Tuning a nanobody against a YqcC family protein

The target is a YqcC family protein from Oceanospirillales, or possibly one domain of it.

Target sequence: MTTGRNHISMLLVDLRVEMERLDLWSEHYPSEEAMASVEPFAVDTMDLEQWLQFFFIARLQAILDAQAPLPASCEIAPYAEQRFQDRADTTNLIRIIQKIDAAVTESK

Starting nanobody, numbered sequentially along the chain: QVQLQESGGGLVQAGGSLRLSCAASGRTSSIHAMGWFRQAPGKEREFVAAIKRKSGYTKYVDSVKGRFTISRDNSKNTVYLEMNSLKPEDTAVYYCGASEKKTSFLSEEKFYDYWGQGTQVTVSS

Folding the sequences together gives this model.
Amino acid sequence: MTTGRNHISMLLVDLRVEMERLDLWSEHYPSEEAMASVEPFAVDTMDLEQWLQFFFIARLQAILDAQAPLPASCEIAPYAEQRFQDRADTTNLIRIIQKIDAAVTESK
Amino acid sequence: QVQLQESGGGLVQAGGSLRLSCAASGRTSSIHAMGWFRQAPGKEREFVAAIKRKSGYTKYVDSVKGRFTISRDNSKNTVYLEMNSLKPEDTAVYYCGASEKKTSFLSEEKFYDYWGQGTQVTVSS
Repeated sequence: MTTGRNHISMLLVDLRVEMERLDLWSEHYPSEEAMASVEPFAVDTMDLEQWLQFFFIARLQAILDAQAPLPASCEIAPYAEQRFQDRADTTNLIRIIQKIDAAVTESK
Repeated sequence: QVQLQESGGGLVQAGGSLRLSCAASGRTSSIHAMGWFRQAPGKEREFVAAIKRKSGYTKYVDSVKGRFTISRDNSKNTVYLEMNSLKPEDTAVYYCGASEKKTSFLSEEKFYDYWGQGTQVTVSS
């Protein structure tokens, strides 16, 4: 239980570091309109990497910090594979996302 | 401190091709991304494509995916927009923009600090 949450925390660090390496991490916030999205993955207002930074990582870190219940499942990897299919240097990014999907789903 | 000069616009038949160029001069070492926007008469300027200078990461508006290709030549501080399978709906003034901001929000014009004068692209049916 605690070990699984520690693993998820380390994977979130790995995710951020890899996003920074790939030039996918923004130093600027999205518009208020973009952050107000109610669509899955905020698909109407942002790309997947922006959703990862501003919704997913932030929310999951808050859950870990509060020791709150984890989501029942996490299936981001298929969307990441489609999003980055034209960018060959994203293999490690996809692998990290796959590990996060598995770790969240297994840690209940 | 950065000047942008577009070239390559013109009149072309539907289905044809054009290649736009945007040359940056001045303090170009501060540029993190360059992109293309377009504005048809009576409409707001809309995002077309962008490329990050170091990584080469590209982004396109959906309506041009598969038809337009953005590329860069960092040795000349120049970006290119290769436009294929042109449609009358692509008719617009095309503007080059450059950003000094390290942002993933390449489609938002507020993150672009410098703009060219624009080059007209007209696609006849």

Every structure and binding effect described here is a computational prediction rather than a measurement.

The first mutant carries S55→G, and in its presence predicted binding appears diminished. In the starting design, our reference for now, S55 sits in the nanobody's CDR2 loop and hydrogen bonds to the target's D23. Glycine has no hydroxyl to offer and makes a loop more flexible. Either could explain why the mutant has no dependable placement on the target.

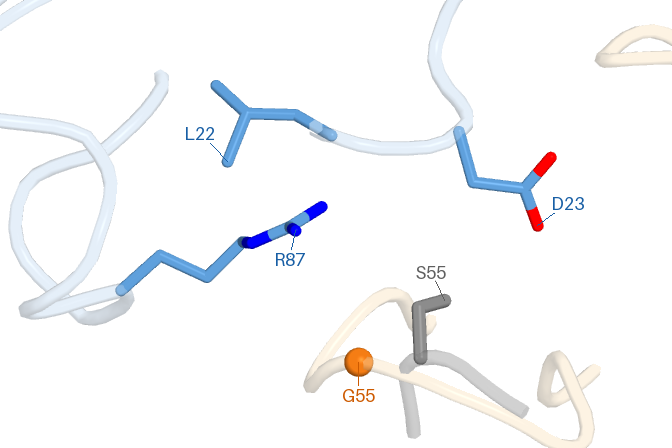
S55→G near target L22, D23 and R87, with the old side chain in gray, the new one in orange and target residues in blue. The close-ups each come from a single predicted structure, whose polar contacts are dashed; the text follows the consensus of the predictions, so the two can differ.

At the same position, S55→D weakens predicted affinity, and the complex is again too uncertain to read. Aspartate would put a negative charge beside the target's negative D23, so repulsion plausibly replaces the serine's hydrogen bond.

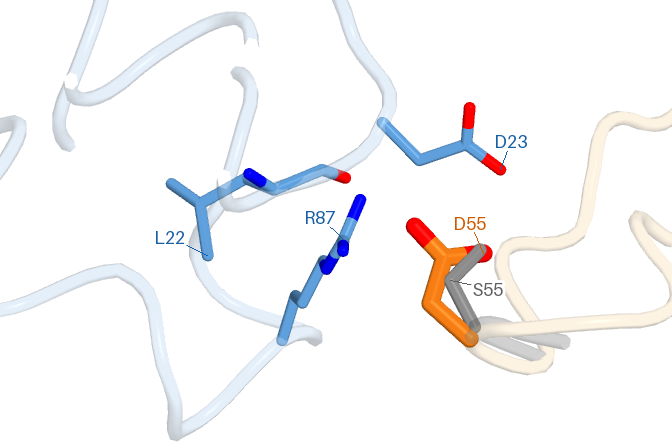
S55→D laid onto the reference pose, with target L22, D23 and R87.

With S104→D in place, computed binding falls. The nanobody's S104, in CDR3, makes backbone hydrogen bonds with target S26 and Q50. No reliable pose emerges for the mutant, but a charged carboxylate may be costly to tuck in here, especially with the target's acidic D23 and E49 in the neighborhood.

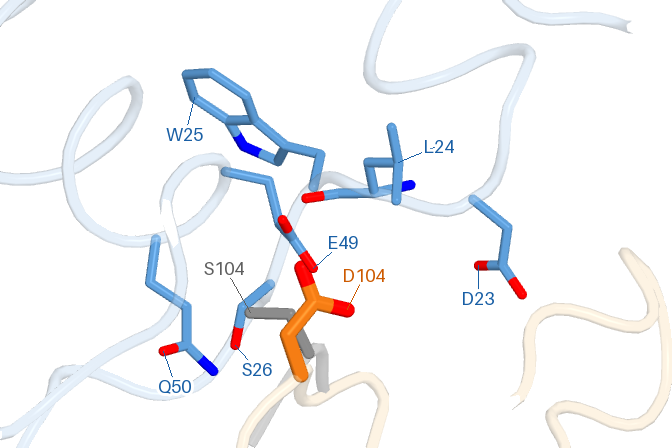
S104→D with target D23, L24, W25, S26, E49 and Q50.

In the presence of E108→I, modelled binding appears diminished, and the nanobody finds no convincing position. E108 is in CDR3 but has no consistent contact with the target in the reference, so the contacts do not explain this result.

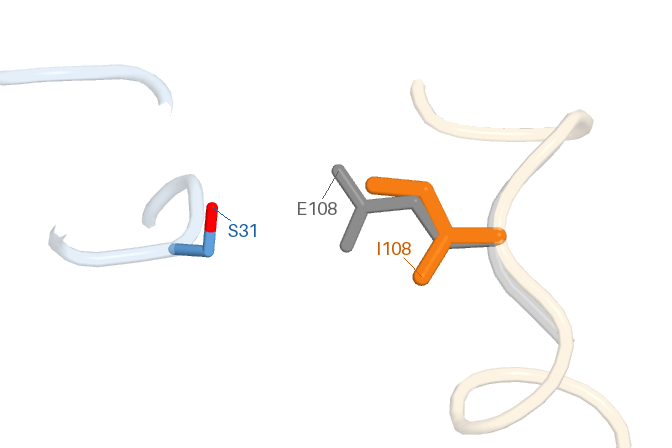
E108→I laid onto the reference pose, with target S31.

The double substitution Y57→I/S104→T greatly improves predicted affinity. In CDR2, Y57 lay against target L24 and R87 and hydrogen bonded to E49 and R83. The smaller isoleucine gives up those bonds and rests against D23 and R87. In CDR3, threonine keeps a hydroxyl and adds a methyl group. T104 nestles against target L24, W25, S26 and Q50, and bonds to Q50 through its side chain as well as its backbone, though the backbone bond to S26 goes. The nanobody's E108 also picks up hydrogen bonds to target S31.

A snugger fit is a reasonable reading, but the two substitutions arrive together and neither can take the credit alone. Both are carried forward in the new reference.

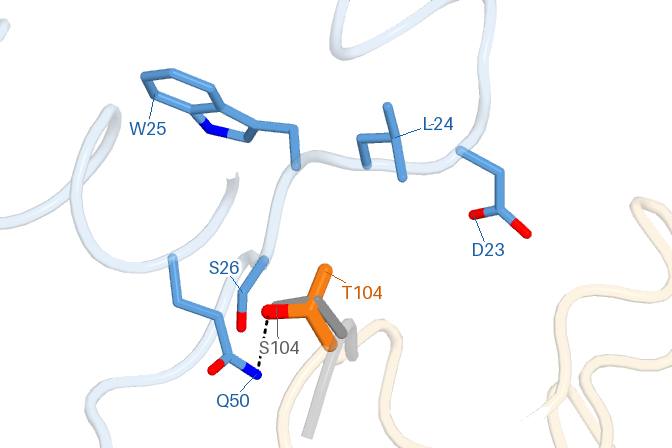
S104→T with target D23, L24, W25, S26 and Q50.

With F105→V in place, predicted binding falls sharply. In the reference, this CDR3 phenylalanine spreads its ring across target S26, P30, M46, Q50 and F54. Valine is also hydrophobic, but probably too short to span that patch, and the mutant cannot be placed with any confidence.

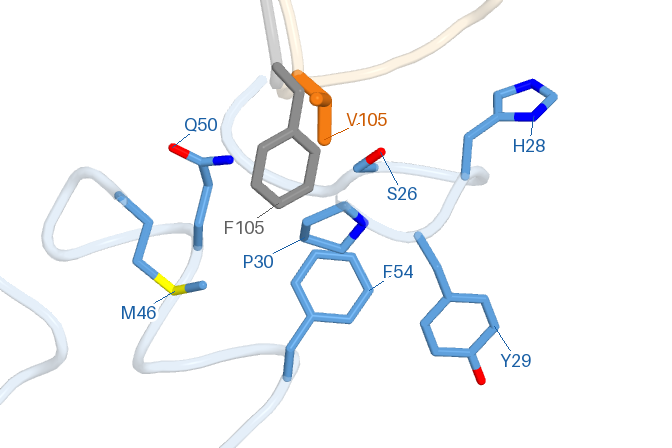
F105→V with target S26, H28, Y29, P30, M46, Q50 and F54.

In the presence of E108→H, computed binding appears much diminished, with no trustworthy pose. The nanobody's E108 now has contacts to lose, since it hydrogen bonds to the side chain and backbone of target S31. Histidine may be unable to reproduce them. Still, isoleucine fared poorly here before those bonds appeared, so the glutamate may also help in a less direct way.

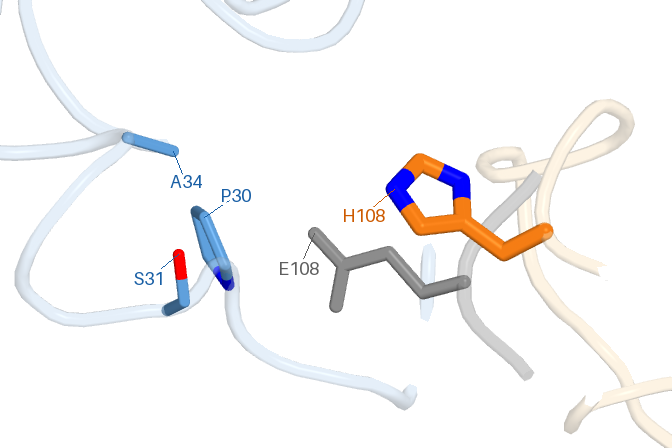
E108→H with target P30, S31 and A34.

Back in CDR2, K52→S greatly weakens predicted affinity. The lysine lies along target D23, forms a salt bridge with it and hydrogen bonds to its backbone. Serine manages a hydrogen bond to D23 but loses the close packing and the charge pair. The nanobody's S55 also loses its bond to D23, I57 shifts from D23 toward L24, and T104 loosens against Q50. A side chain this small seems to leave the area around D23 poorly supported.

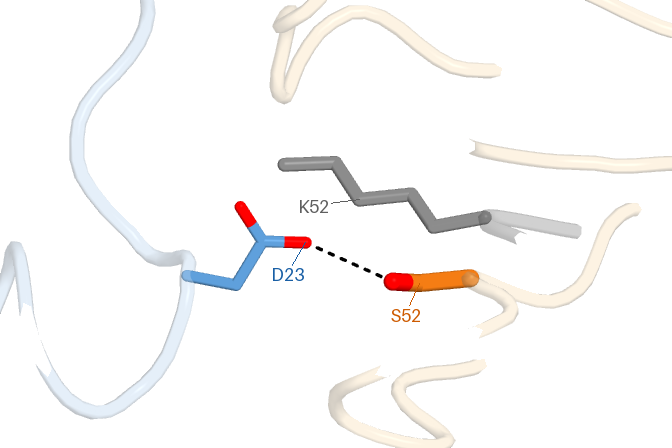
K52→S with target D23.

With S55→L/K101→H in place, modelled binding falls steeply. Leucine touches target L22 and D23 but cannot make the serine's hydrogen bond. In CDR3, histidine keeps the lysine's contact with target H28 and adds a hydrogen bond to it. Elsewhere, T104 regains its backbone bond to target S26, while E108 lets go of S31. Losing the hydroxyl at 55 would fit the glycine and aspartate results, although this pair cannot tell us which substitution is responsible.

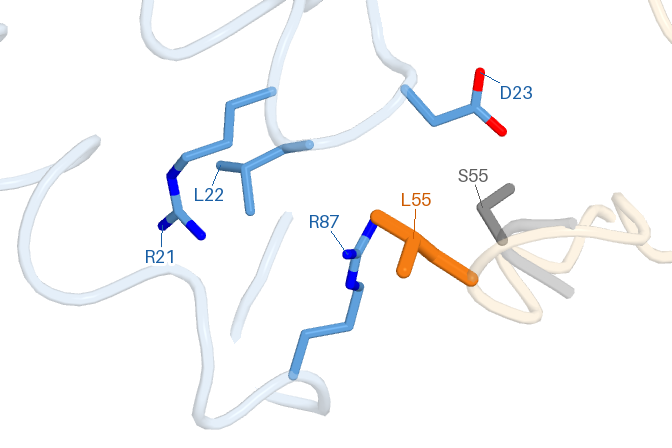
S55→L with target R21, L22, D23 and R87.

In the presence of F105→Y, predicted binding appears greatly diminished, and no clear arrangement of the complex emerges. The only addition is a hydroxyl at the tip of the ring. The patch around target P30, M46 and F54 may have no room for it, or no polar partner to make up for the water it would shed.

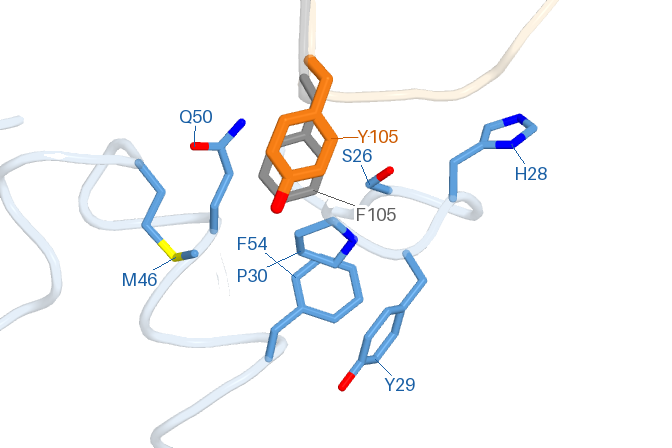
F105→Y with target S26, H28, Y29, P30, M46, Q50 and F54.

Paired in CDR3, F105→L/F111→N weakens computed affinity. Leucine keeps contact with target P30 and Q50 and picks up Y29, but no longer reaches S26, M46 or F54. The nanobody's F111 leaned against target H28, whereas asparagine makes no lasting contact. Both changes remove an aromatic surface, and their costs cannot be separated. The drop is milder than with valine or tyrosine at 105, hinting that leucine is a closer stand-in.

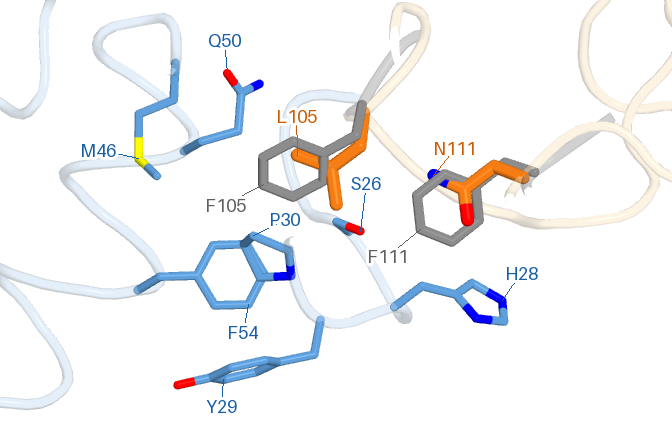
F105→L/F111→N with target S26, H28, Y29, P30, M46, Q50 and F54.

With I57→R/T104→S in place, predicted binding falls. Arginine leaves the isoleucine's contacts to lie against target L22 and L24, hydrogen bond to the L22 backbone and form a salt bridge with D89. It also brings its positive charge close to target R87, which may offset those gains. Serine at 104 bonds to target S26 and Q50 but lacks the threonine's contact with L24 and W25. The nanobody's K102 gains a backbone bond to target H28, while F105 loses touch with S26 and E108 with S31.

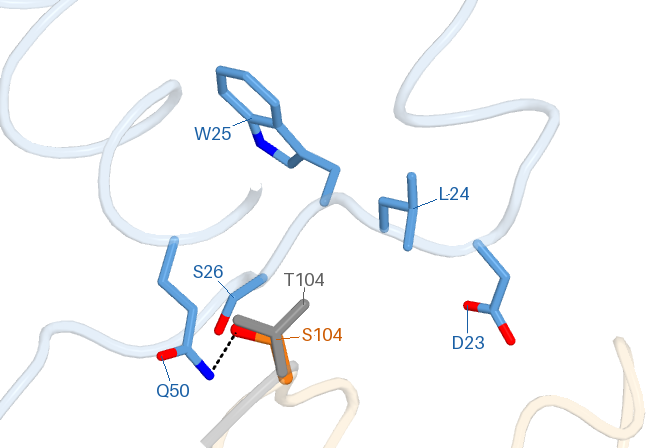
T104→S with target D23, L24, W25, S26 and Q50.

In the presence of K102→R/T104→S, modelled binding appears diminished. In CDR3, K102 rests against target E27, and the two are hydrogen bonded backbone to backbone. Arginine preserves this and adds a salt bridge to E27. Serine at 104 again gives up L24 and W25. The nanobody's F105 gains contact with target Y29, but K52 sits less closely against D23 and E108 loses S31. That both mutants returning to serine do worse suggests the threonine's methyl group is useful, though neither tests it alone.

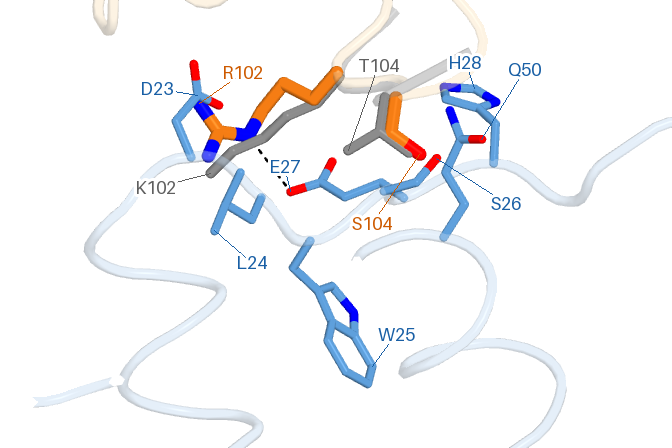
K102→R/T104→S with target D23, L24, W25, S26, E27, H28 and Q50.

On its own, K102→L greatly weakens predicted affinity and leaves the pose unresolved. Leucine could in principle make the same backbone bond to target E27, so the side chain evidently matters too. A long, positively charged residue probably suits this acidic neighbor better than a branched, greasy one.

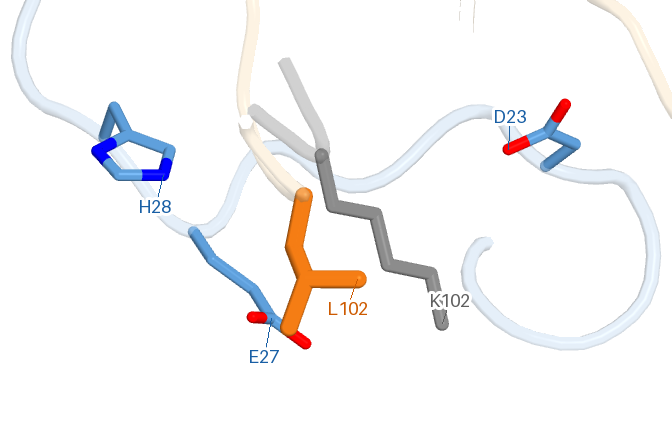
K102→L laid onto the reference pose, with target D23, E27 and H28.

With I57→R/F111→Y in place, computed binding falls. Arginine repeats its earlier contacts with target L22, L24 and D89, along with its close approach to R87. Tyrosine at 111 sits against target H28 as phenylalanine did. The nanobody's T104 gains a backbone bond to S26 but packs less against Q50, and E108 loses its bonds to S31. Arginine at 57 has now done worse with two different partners, which points toward the charge clash without proving it.

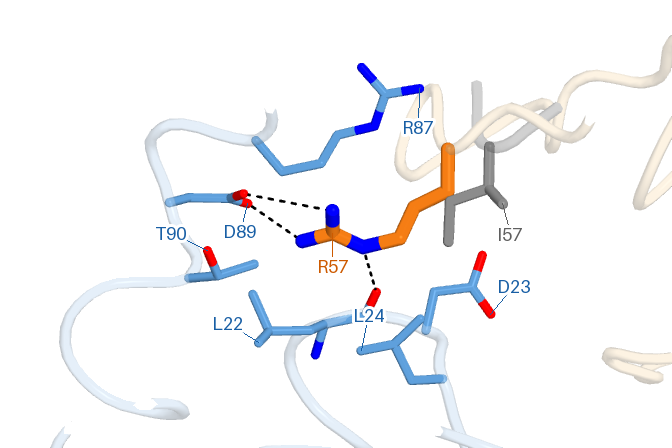
I57→R with target L22, D23, L24, R87, D89 and T90.

In the presence of F111→P, predicted binding appears strongly diminished. Proline still touches target H28, but the nanobody's K101 no longer does, and E108 loses a hydrogen bond to target S31. Proline both removes the aromatic ring and constrains the backbone, so it may disturb the way CDR3 presents its other residues.

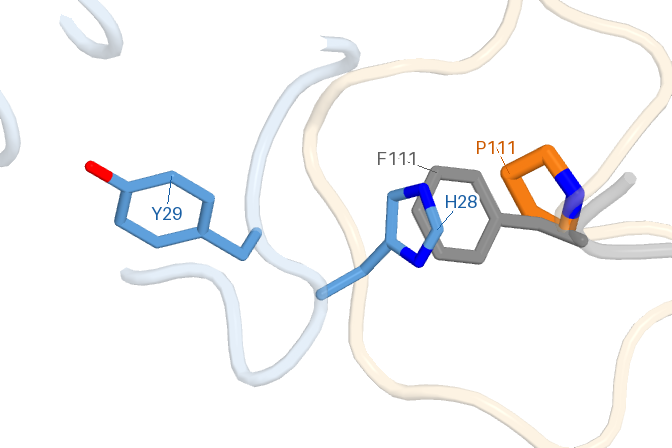
F111→P with target H28 and Y29.

In CDR2, K52→Y improves predicted affinity. Tyrosine gives up the lysine's salt bridge and hydrogen bond to target D23 and simply lies against it. The nanobody's H32, in CDR1, now touches D23 too, and S55 gains contact with target L22 and a hydrogen bond to its backbone. In exchange, I57 leaves D23, T103 loses a hydrogen bond to target S26, and T104 packs less against Q50. Taken with the serine result, this suggests that position 52 needs enough bulk to cover D23 more than it needs a positive charge. The substitution is kept.

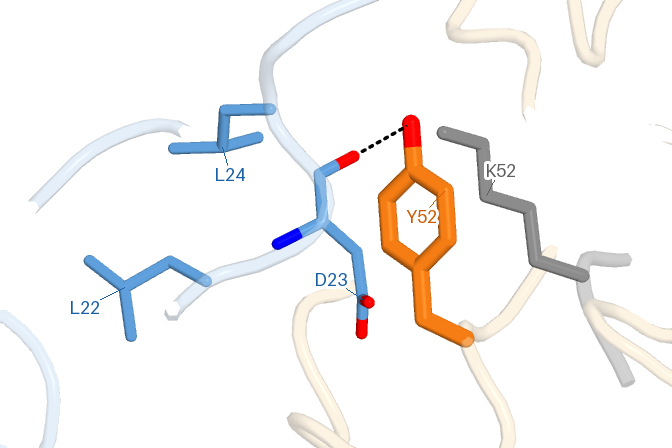
K52→Y with target L22, D23 and L24.

The best design overall therefore carries K52→Y/Y57→I/S104→T. It is predicted to bind far better than the starting nanobody, although confidence in its modelled interface is only moderate.

Final sequence: QVQLQESGGGLVQAGGSLRLSCAASGRTSSIHAMGWFRQAPGKEREFVAAIYRKSGITKYVDSVKGRFTISRDNSKNTVYLEMNSLKPEDTAVYYCGASEKKTTFLSEEKFYDYWGQGTQVTVSS

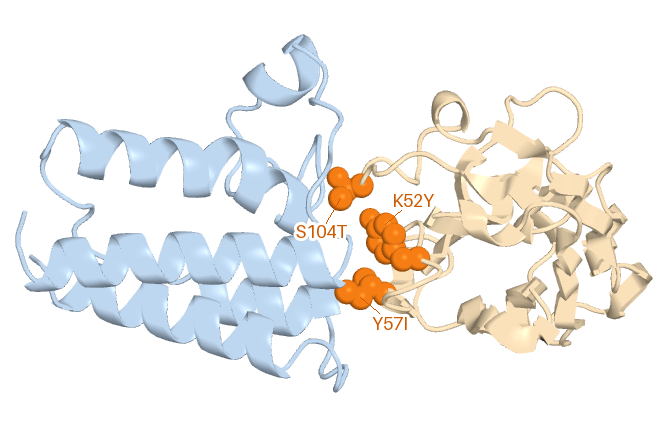
The final complex, with the target in pale blue, the nanobody in pale orange and the side chains that differ from the start as orange spheres.

The predictions favor a binder that holds the target's loop from D23 to P30 with both CDR2 and CDR3. In CDR2, that means a bulky tyrosine at 52 over target D23, and serine at 55 to hydrogen bond with D23 and the L22 backbone. Isoleucine is favored at 57, where in the final model it fits among target L22, L24, F84 and T90. Around it, the backbones of G56 and T58 bond to target R87 and R83, and K59 pairs with target D47.

In CDR3, the predictions favor a long basic residue at 102 beside target E27, threonine at 104 against L24 and S26, and phenylalanine at 105 over P30 and Q50. The nanobody's K101, T103 and F111 gather around target H28. Glutamate at 108 is worth keeping, even though its bonds to target S31 come and go.

The models disfavor aspartate at 55 or 104, a small side chain at 52, glycine at 55, leucine at 102, valine or tyrosine at 105, proline at 111 and, less certainly, arginine at 57 near target R87. Mutants that add a salt bridge still do worse here, so a close fit and well-placed hydroxyls look like better guides than extra charge pairs.